Swaps in an antibody Fv against a DUF2283 domain-containing protein

The target is a bacterial DUF2283 domain-containing protein: MEAVKILEKREKIDWEYDKEGDVLYLSIGKPRKATGVDIGQGVIVRYDEKKKEVVGLTVLGVRSKLLENLKKS

The starting Fv, with heavy and light chains each numbered sequentially, is: VH: QVQLVQSGAEVKKPGASVKVSCKAFGYTFSYLDVHWVRQAPGQGLEWVGWINFYNGNTNYAQKFQGRVTMTRDTSISTAYMELSRLRSDDTAVYYCARLSPFEYDSGIWGQGTMVTVSS VL: DIQMTQSPSSVSASVGDRVTIACRASESVGNRLNWYQQRPGKAPQLLIYAAEYLDSGVPSRFSGSGSGTDFTLTINSLQPEDFATYYCQQASRKPYTFGGGTKLEIK

Predicted complex (target, then binder):
Amino acid sequence: MEAVKILEKREKIDWEYDKEGDVLYLSIGKPRKATGVDIGQGVIVRYDEKKKEVVGLTVLGVRSKLLENLKKS
Amino acid sequence: QVQLVQSGAEVKKPGASVKVSCKAFGYTFSYLDVHWVRQAPGQGLEWVGWINFYNGNTNYAQKFQGRVTMTRDTSISTAYMELSRLRSDDTAVYYCARLSPFEYDSGIWGQGTMVTVSS
Amino acid sequence: DIQMTQSPSSVSASVGDRVTIACRASESVGNRLNWYQQRPGKAPQLLIYAAEYLDSGVPSRFSGSGSGTDFTLTINSLQPEDFATYYCQQASRKPYTFGGGTKLEIK
């Protein structure tokens, strides 16, 4: 089973929240284009298939999901 | 591979409206931001507006406020731009594009839709 | 809105020349600056993203540099296929605005 690499080295992490779109972007290391893999619940992993590395996350509906879940507690 | 395919060329008279479609292929879910950019013959690139595909929020360039409407249909992965009260200086190629930074498909443009407004 | 100023508006050059195109933002955009090449009758094509990284398949004679407000696209040893119009575009804050373009013409 091939290992998927996540933060194997210390890397600079950059993030941005798009308030109008309610989207959180997380990027690991230098900017890279990658494959978007939908892993459910509005979470998209940005994945470098050649290096088998996670290079970022895109999280849809962060604020709306939080507010909805707070109402249930 | 992500691809944006636009509807065909349109010829319109002044005062009419035009609706251009932009359909995404090879894109399974995360078609987030669609930007519309136009280019008049011999001119540069002019941003028209943006729609967020997830929540439907829009933002339009001030010169198009009141004349442009952007919508999307998530079930067929398609964004739309409608421009009303057309004038001859609206003659341009209209592009849809993915311009968001750090997106895996940033820098992908549709082929363009020529809109000609003439009497 | 962030205004993007591109210079020069046109350049005449010969095959083999080195050409430099400048792009200035009205406020800091960090490294979120893209360069596009557009041939007549075609959609723009991404050359460089994040100020300095070449898109897949882009020849190494293209390079980008800069951060903040001042950016440069450099083409070393121009080839016949490089005669086109070039645009910078900031990707820091919506609306993602474009420079006015630089038309590169054969001398």

All structures and outcomes here are computed predictions, untested by experiment.

1. The heavy F102R swap is predicted to be neutral for affinity. In CDR-H3, Phe102 makes a backbone hydrogen bond to target Arg46, whereas Arg102 forms a salt bridge with target Glu16 and rests against target Tyr25. Heavy Glu103 loses its hydrogen bond to that tyrosine, so gain and loss may cancel. The starting design remains the template, the running best on which each new design is built.

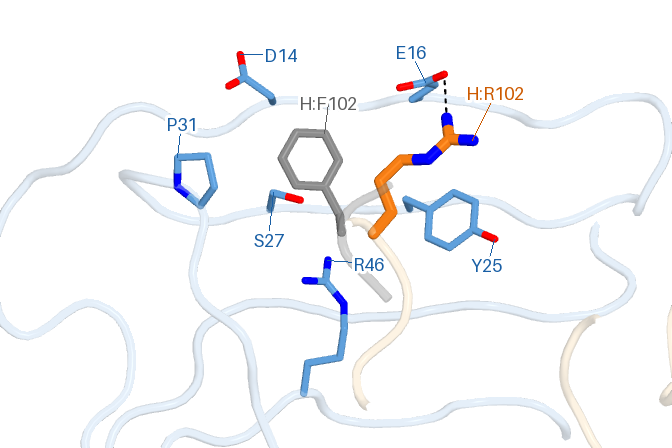
Heavy F102R, with the old side chain gray, the new one orange and target residues including Glu16, Tyr25 and Arg46 blue. Throughout, dashed lines are the polar contacts of just the one model drawn; the text follows the consensus of the predictions, so the two can differ.

2. In the model, heavy N55R appears to be neutral. This CDR-H2 position gives up a hydrogen bond to the backbone of target Glu20 and lies against target Asp22 instead, apparently an even trade.

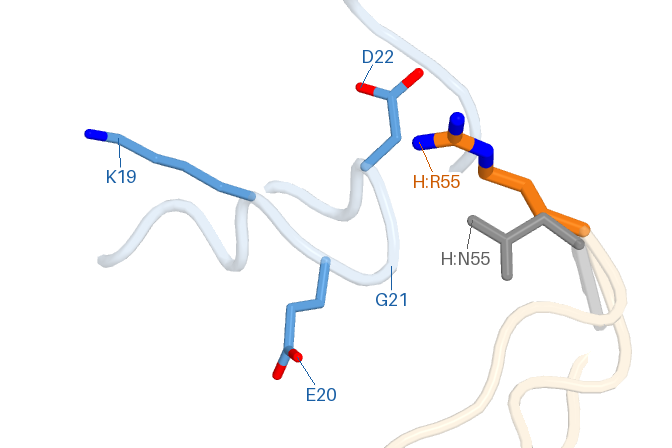
Heavy N55R beside target Lys19 through Asp22.

3. For heavy W50D/N55R/S106R, the predicted verdict is destabilizing for binding. In the template, Trp50 and Asn55 engage target Glu20, and Ser106 makes a backbone hydrogen bond to target Lys33. The variant cannot be placed reliably. Since N55R alone is neutral, suspicion falls on the other swaps or the combination; Asp50 might repel target Glu20.

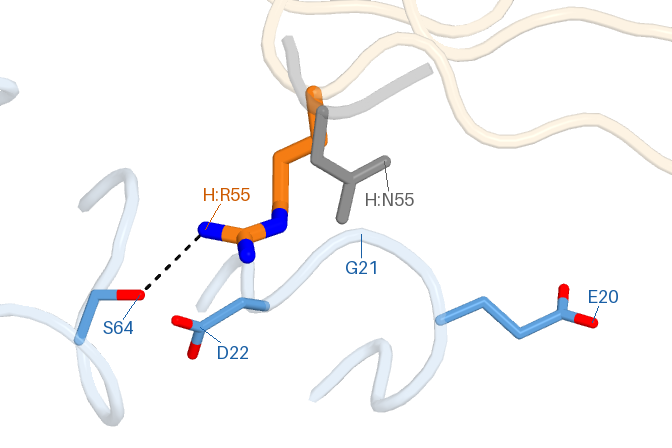
Heavy N55R near target Glu20, Asp22 and Ser64.

4. The heavy F102Y swap leaves predicted affinity about the same. Tyr102 leans on target Glu16 and Tyr25 in place of the backbone bond to target Arg46, while light Tyr49 loses contact with target Pro31. The added hydroxyl brings no evident advantage.

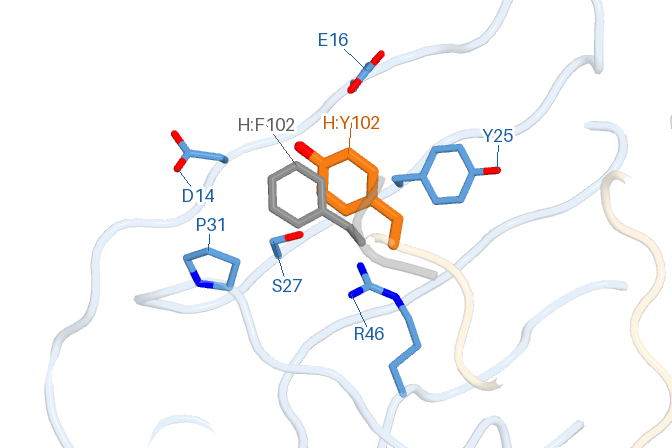
Heavy F102Y among target Glu16, Tyr25 and Arg46.

5. As computed, heavy L32D/E103D with light Y53R appears to compromise binding. Beforehand, heavy Leu32 has no consistent partner, heavy Glu103 hydrogen-bonds to target Tyr25, and light Tyr53 covers target Pro31. No dependable pose emerges afterward, so contacts cannot explain the decline.

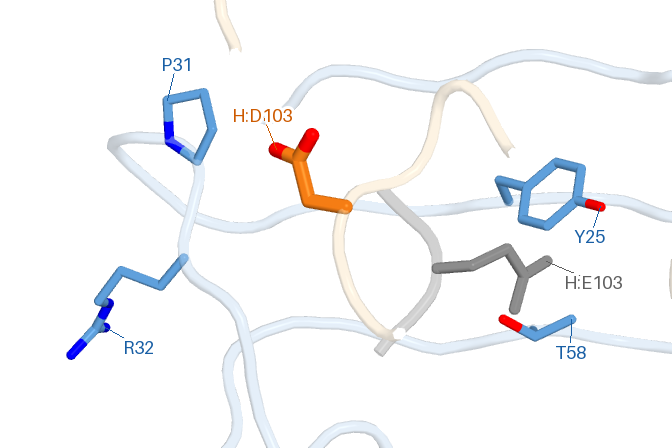
Heavy E103D, overlaid on the template's pose, near target Tyr25 and Thr58.

6. Heavy W50V/Y54D with light Y49D is modelled as destabilizing for binding. Each swap removes an aromatic ring from the interface: heavy Trp50 from target Glu20, heavy Tyr54 from target Leu60 and Gly61, and light framework Tyr49 from target Pro31. Lost packing is a plausible cause, though the new arrangement is uncertain.

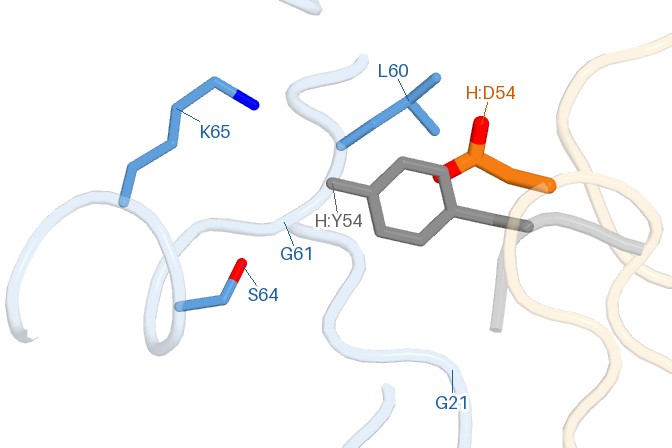
Heavy Y54D near target Leu60, Gly61 and Lys65.

7. Heavy N52D with light Y49K/Y53T reduces predicted affinity. Heavy Asn52 originally sits against target Gly21, and both light tyrosines meet target Pro31. Aromatic rings generally pair well with proline, but without a trustworthy pose or separate tests of the light swaps, the blame cannot be divided.

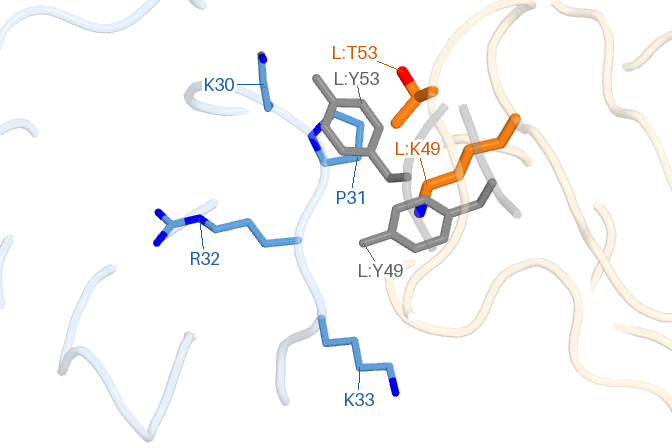
Light Y49K/Y53T beside target Lys30 through Lys33.

8. According to the model, light G30R appears to boost binding. Gly30 in CDR-L1 has no lasting contact, while Arg30 forms a salt bridge with target Glu16. Heavy Phe102 also gains packing against target Asp14, and heavy Tyr104 against target Arg46. The likely benefit is added positive charge facing an acidic strand, with no existing contact sacrificed. This design becomes the template.

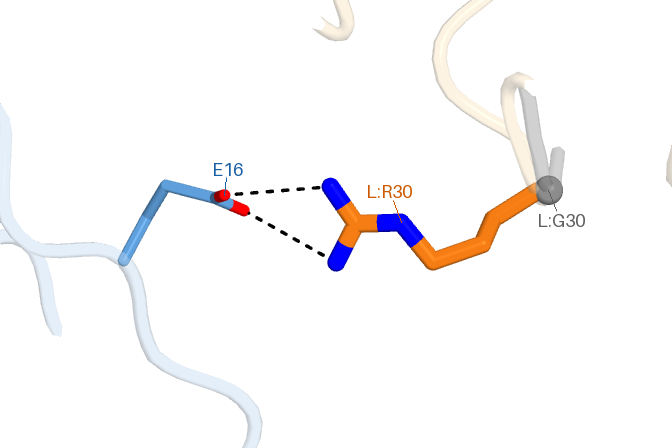
Light G30R with target Glu16.

9. For heavy T28H, the computed verdict is neutral. Thr28 in CDR-H1 has no regular partner, and histidine only grazes target Gly36 and Asp38, probably too lightly to matter. The swap is not kept.

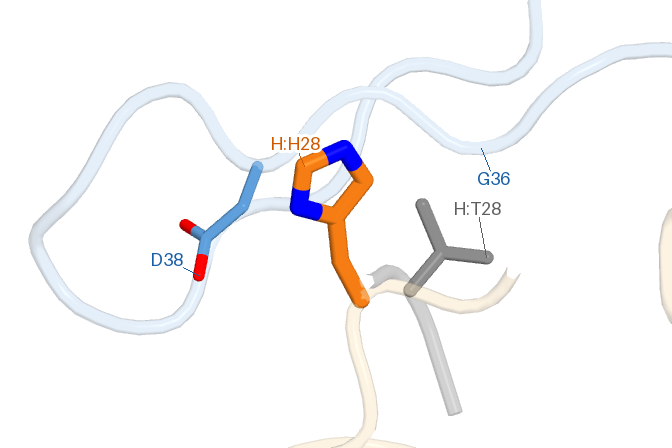
Heavy T28H near target Gly36 and Asp38.

10. The heavy N52D swap, now alone, lowers predicted affinity. Asn52 in CDR-H2 nestles against target Gly21, but Asp52 hardly reaches it. New packing of heavy Phe29 on target Gly36 and Ile44 does not compensate. A negative charge is probably unwelcome beside a glycine flanked by target Glu20 and Asp22.

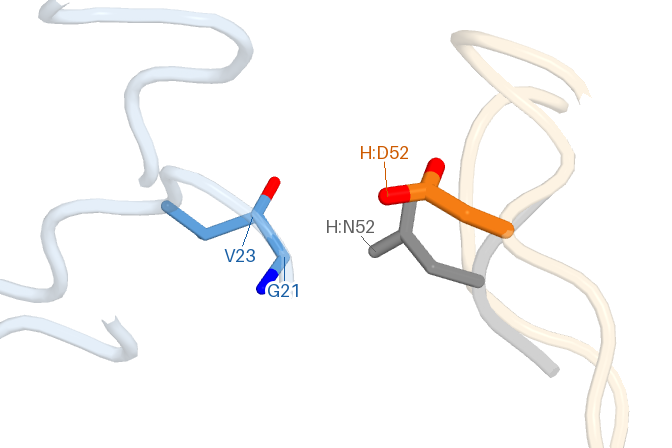
Heavy N52D near target Gly21 and Val23.

11. In the prediction, heavy Y54W appears to strengthen binding. Both rings lie on target Leu60 and Gly61, where the larger indole may cover more nonpolar surface. Part of the gain could be indirect: heavy Phe29 now meets target Asp38, and heavy Tyr31 contacts target Val23 and hydrogen-bonds to target Tyr25. Heavy Trp54 joins light Arg30 in the template.

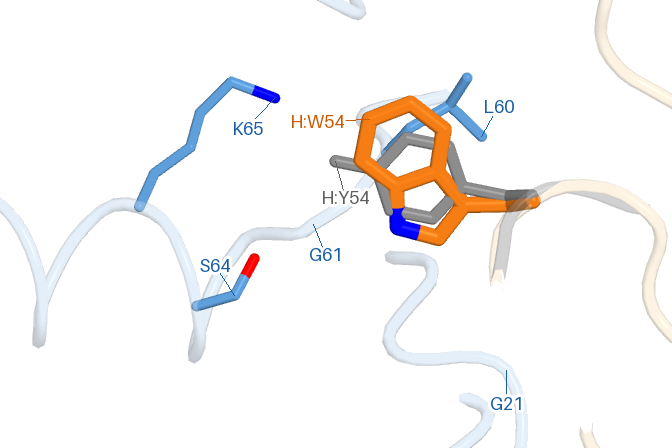
Heavy Y54W beside target Leu60, Gly61 and Lys65.

12. Heavy N52L is modelled as neutral for binding. Leucine keeps the packing on target Gly21, suggesting that an uncharged side chain of similar size suffices. Heavy Ser30 gains a hydrogen bond to target Asp38, but heavy Phe29 and Tyr31 lose the contacts gained in design 11. The template is unchanged.

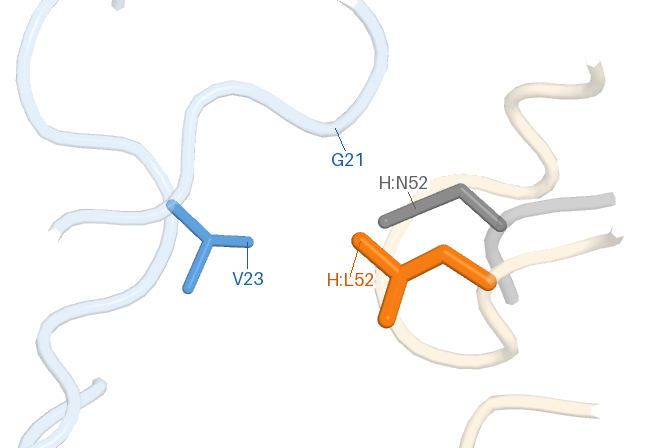
Heavy N52L near target Gly21 and Val23.

13. Heavy N55Y/Y104F with light K94Y greatly reduces predicted affinity. Heavy Tyr55 exchanges bonds to the backbone of target Glu20 and Gly21 for bonds to target Asp22 and Ser64. Heavy Phe104 stays on target Gly36 and Arg46 and adds Ile44. Light Tyr94 still touches target Asp18 and Glu20, hydrogen-bonding to the former, but the lysine's salt bridges to both vanish, as do the CDR-H1 contacts gained in design 11. Lost charge pairing may contribute, although no swap is isolated.

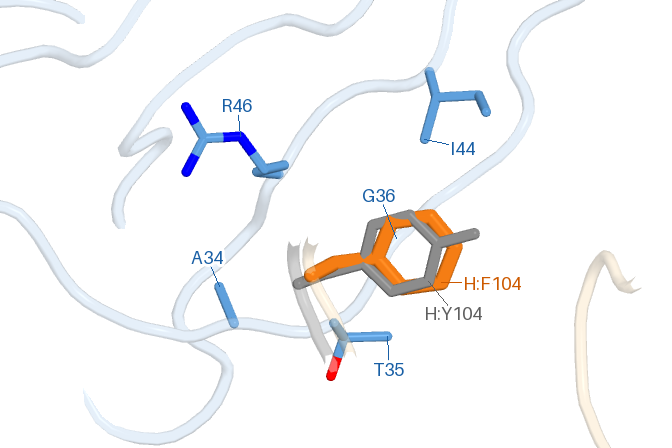
Heavy Y104F among target Gly36, Ile44 and Arg46.

14. As computed, heavy E103D appears to be neutral. Glu103 presses against target Tyr25 and hydrogen-bonds to it, while the shorter aspartate merely brushes target Tyr25 and Arg46. That bond therefore seems dispensable in this template, which keeps its glutamate.

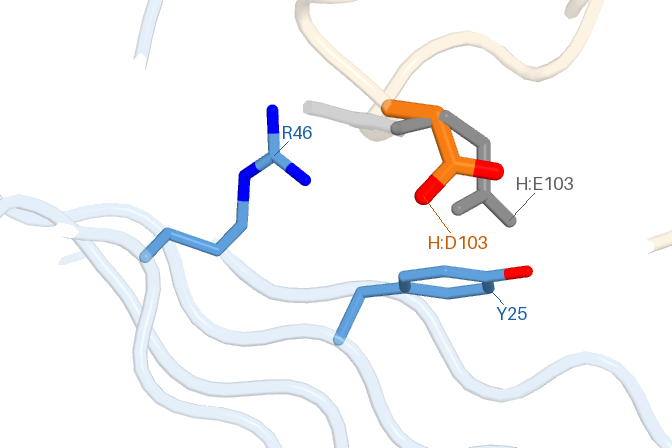
Heavy E103D near target Tyr25 and Arg46.

15. For heavy Y104V, the predicted verdict is neutral. Tyr104 in CDR-H3 lies on target Gly36 and Arg46, and valine on target Ala34 and Arg46. A small nonpolar side chain apparently does the ring's job, but the swap is not carried forward.

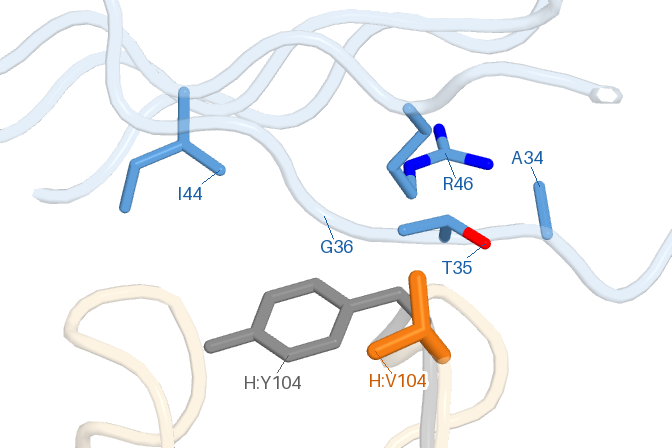
Heavy Y104V among target Ala34, Gly36 and Arg46.

16. The heavy F29E/Y31G/W54I swaps sharply reduce predicted affinity. Glu29 meets target Ile44 where Phe29 met target Asp38. Gly31 forfeits the tyrosine's packing on target Val23, Ile44 and Leu60 and its bond to target Tyr25, and both Gly31 and Ile54 only skim that leucine. Heavy Asn52, heavy Asn59 and light Lys94 also lose contacts with target Glu20 or Gly21. Uncovering the hydrophobic patch probably loosens the neighboring interface, though each swap's share is unknown.

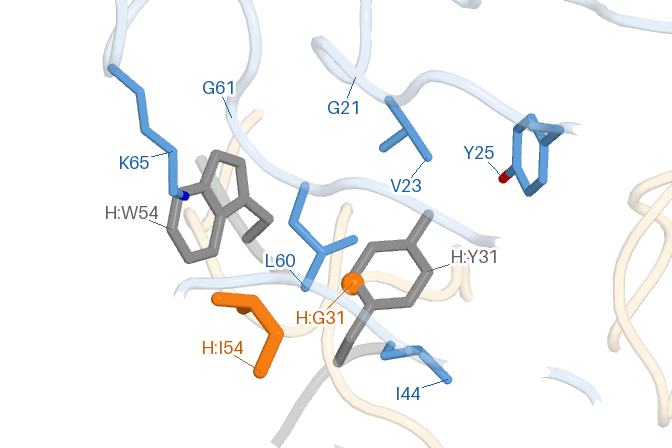
Heavy Y31G/W54I near target Val23, Tyr25, Ile44 and Leu60.

17. In the model, heavy N57Y appears to weaken binding. Asn57 in CDR-H2 hydrogen-bonds to the backbone of target Glu20, whereas tyrosine simply rests on that residue. Heavy Asn55 loses its own bond to the same backbone, and heavy Tyr31 lets go of target Val23 and Tyr25. A compact polar side chain seems to fit this loop better than a bulky ring.

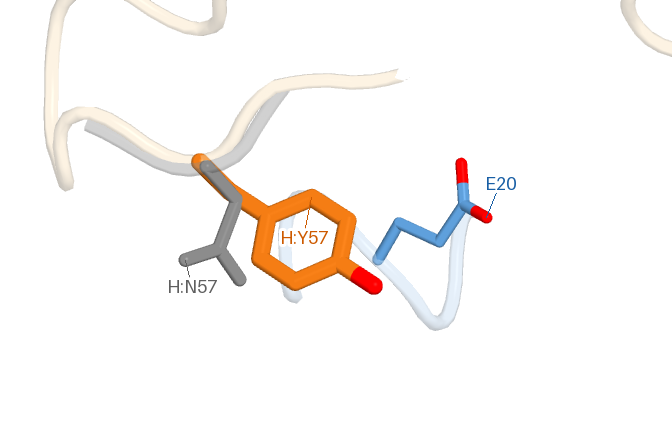
Heavy N57Y with target Glu20.

18. Heavy N52L/W54Y with light A91L is predicted to be stabilizing for binding. Heavy Leu52 stays against target Gly21. The restored heavy Tyr54 keeps target Leu60, gives up target Gly61 and hydrogen-bonds to target Lys65. In CDR-L3, neither light Ala91 nor Leu91 makes steady contact with the target, and the CDR-H1 contacts shift as in design 12. Since N52L alone is neutral and tryptophan earlier outranked tyrosine, light Leu91 or the combination may be responsible, but the contacts do not settle it. This design becomes the template.

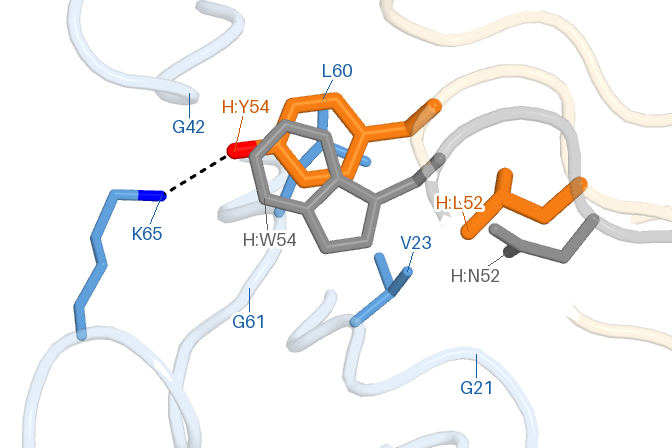
Heavy N52L/W54Y near target Gly21, Leu60 and Lys65.

Design 18 is the best overall. It differs from the start by heavy N52L and light G30R/A91L and ranks far above it in the predictions, with a moderately confident interface.

Its sequence is: VH: QVQLVQSGAEVKKPGASVKVSCKAFGYTFSYLDVHWVRQAPGQGLEWVGWILFYNGNTNYAQKFQGRVTMTRDTSISTAYMELSRLRSDDTAVYYCARLSPFEYDSGIWGQGTMVTVSS VL: DIQMTQSPSSVSASVGDRVTIACRASESVRNRLNWYQQRPGKAPQLLIYAAEYLDSGVPSRFSGSGSGTDFTLTINSLQPEDFATYYCQQLSRKPYTFGGGTKLEIK

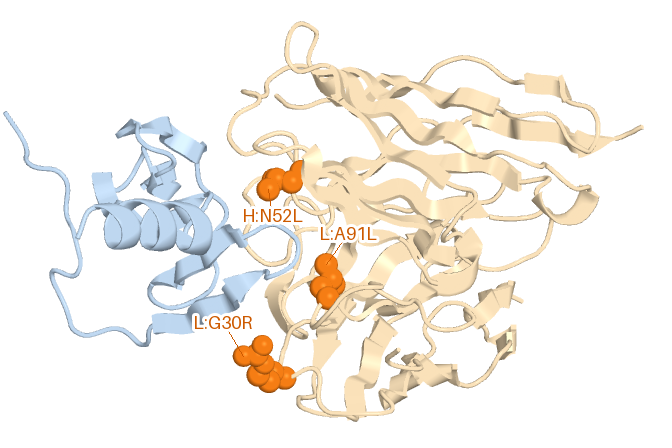
The final complex, with the target pale blue, the binder pale orange and side chains that differ from the start as orange spheres.

The predictions favor positive charge on the light chain facing the target's acidic stretch. Light Arg30 pairs with target Glu16, light Arg32 with target Asp14 and Glu16, and light Lys94 with target Asp18 and Glu20. Of these, only Arg30 is supported by a single swap. The charges reverse at target Lys33, which pairs with light Asp55.

On the heavy chain, they favor a small hydrogen-bonding asparagine at 57 for the target's Glu20 backbone, an uncharged residue at 52 against target Gly21, and an aromatic ring at 54 over target Leu60. Heavy Tyr31, heavy Trp50 and light Tyr53 add aromatic packing on target Ile44, Glu20 and Pro31 respectively, although they are only ever replaced in combinations. Heavy 55 and 102 through 104 tolerate the single swaps tried.

The predictions disfavor aspartate at heavy 52, tyrosine at heavy 57, and removing several interface rings at once.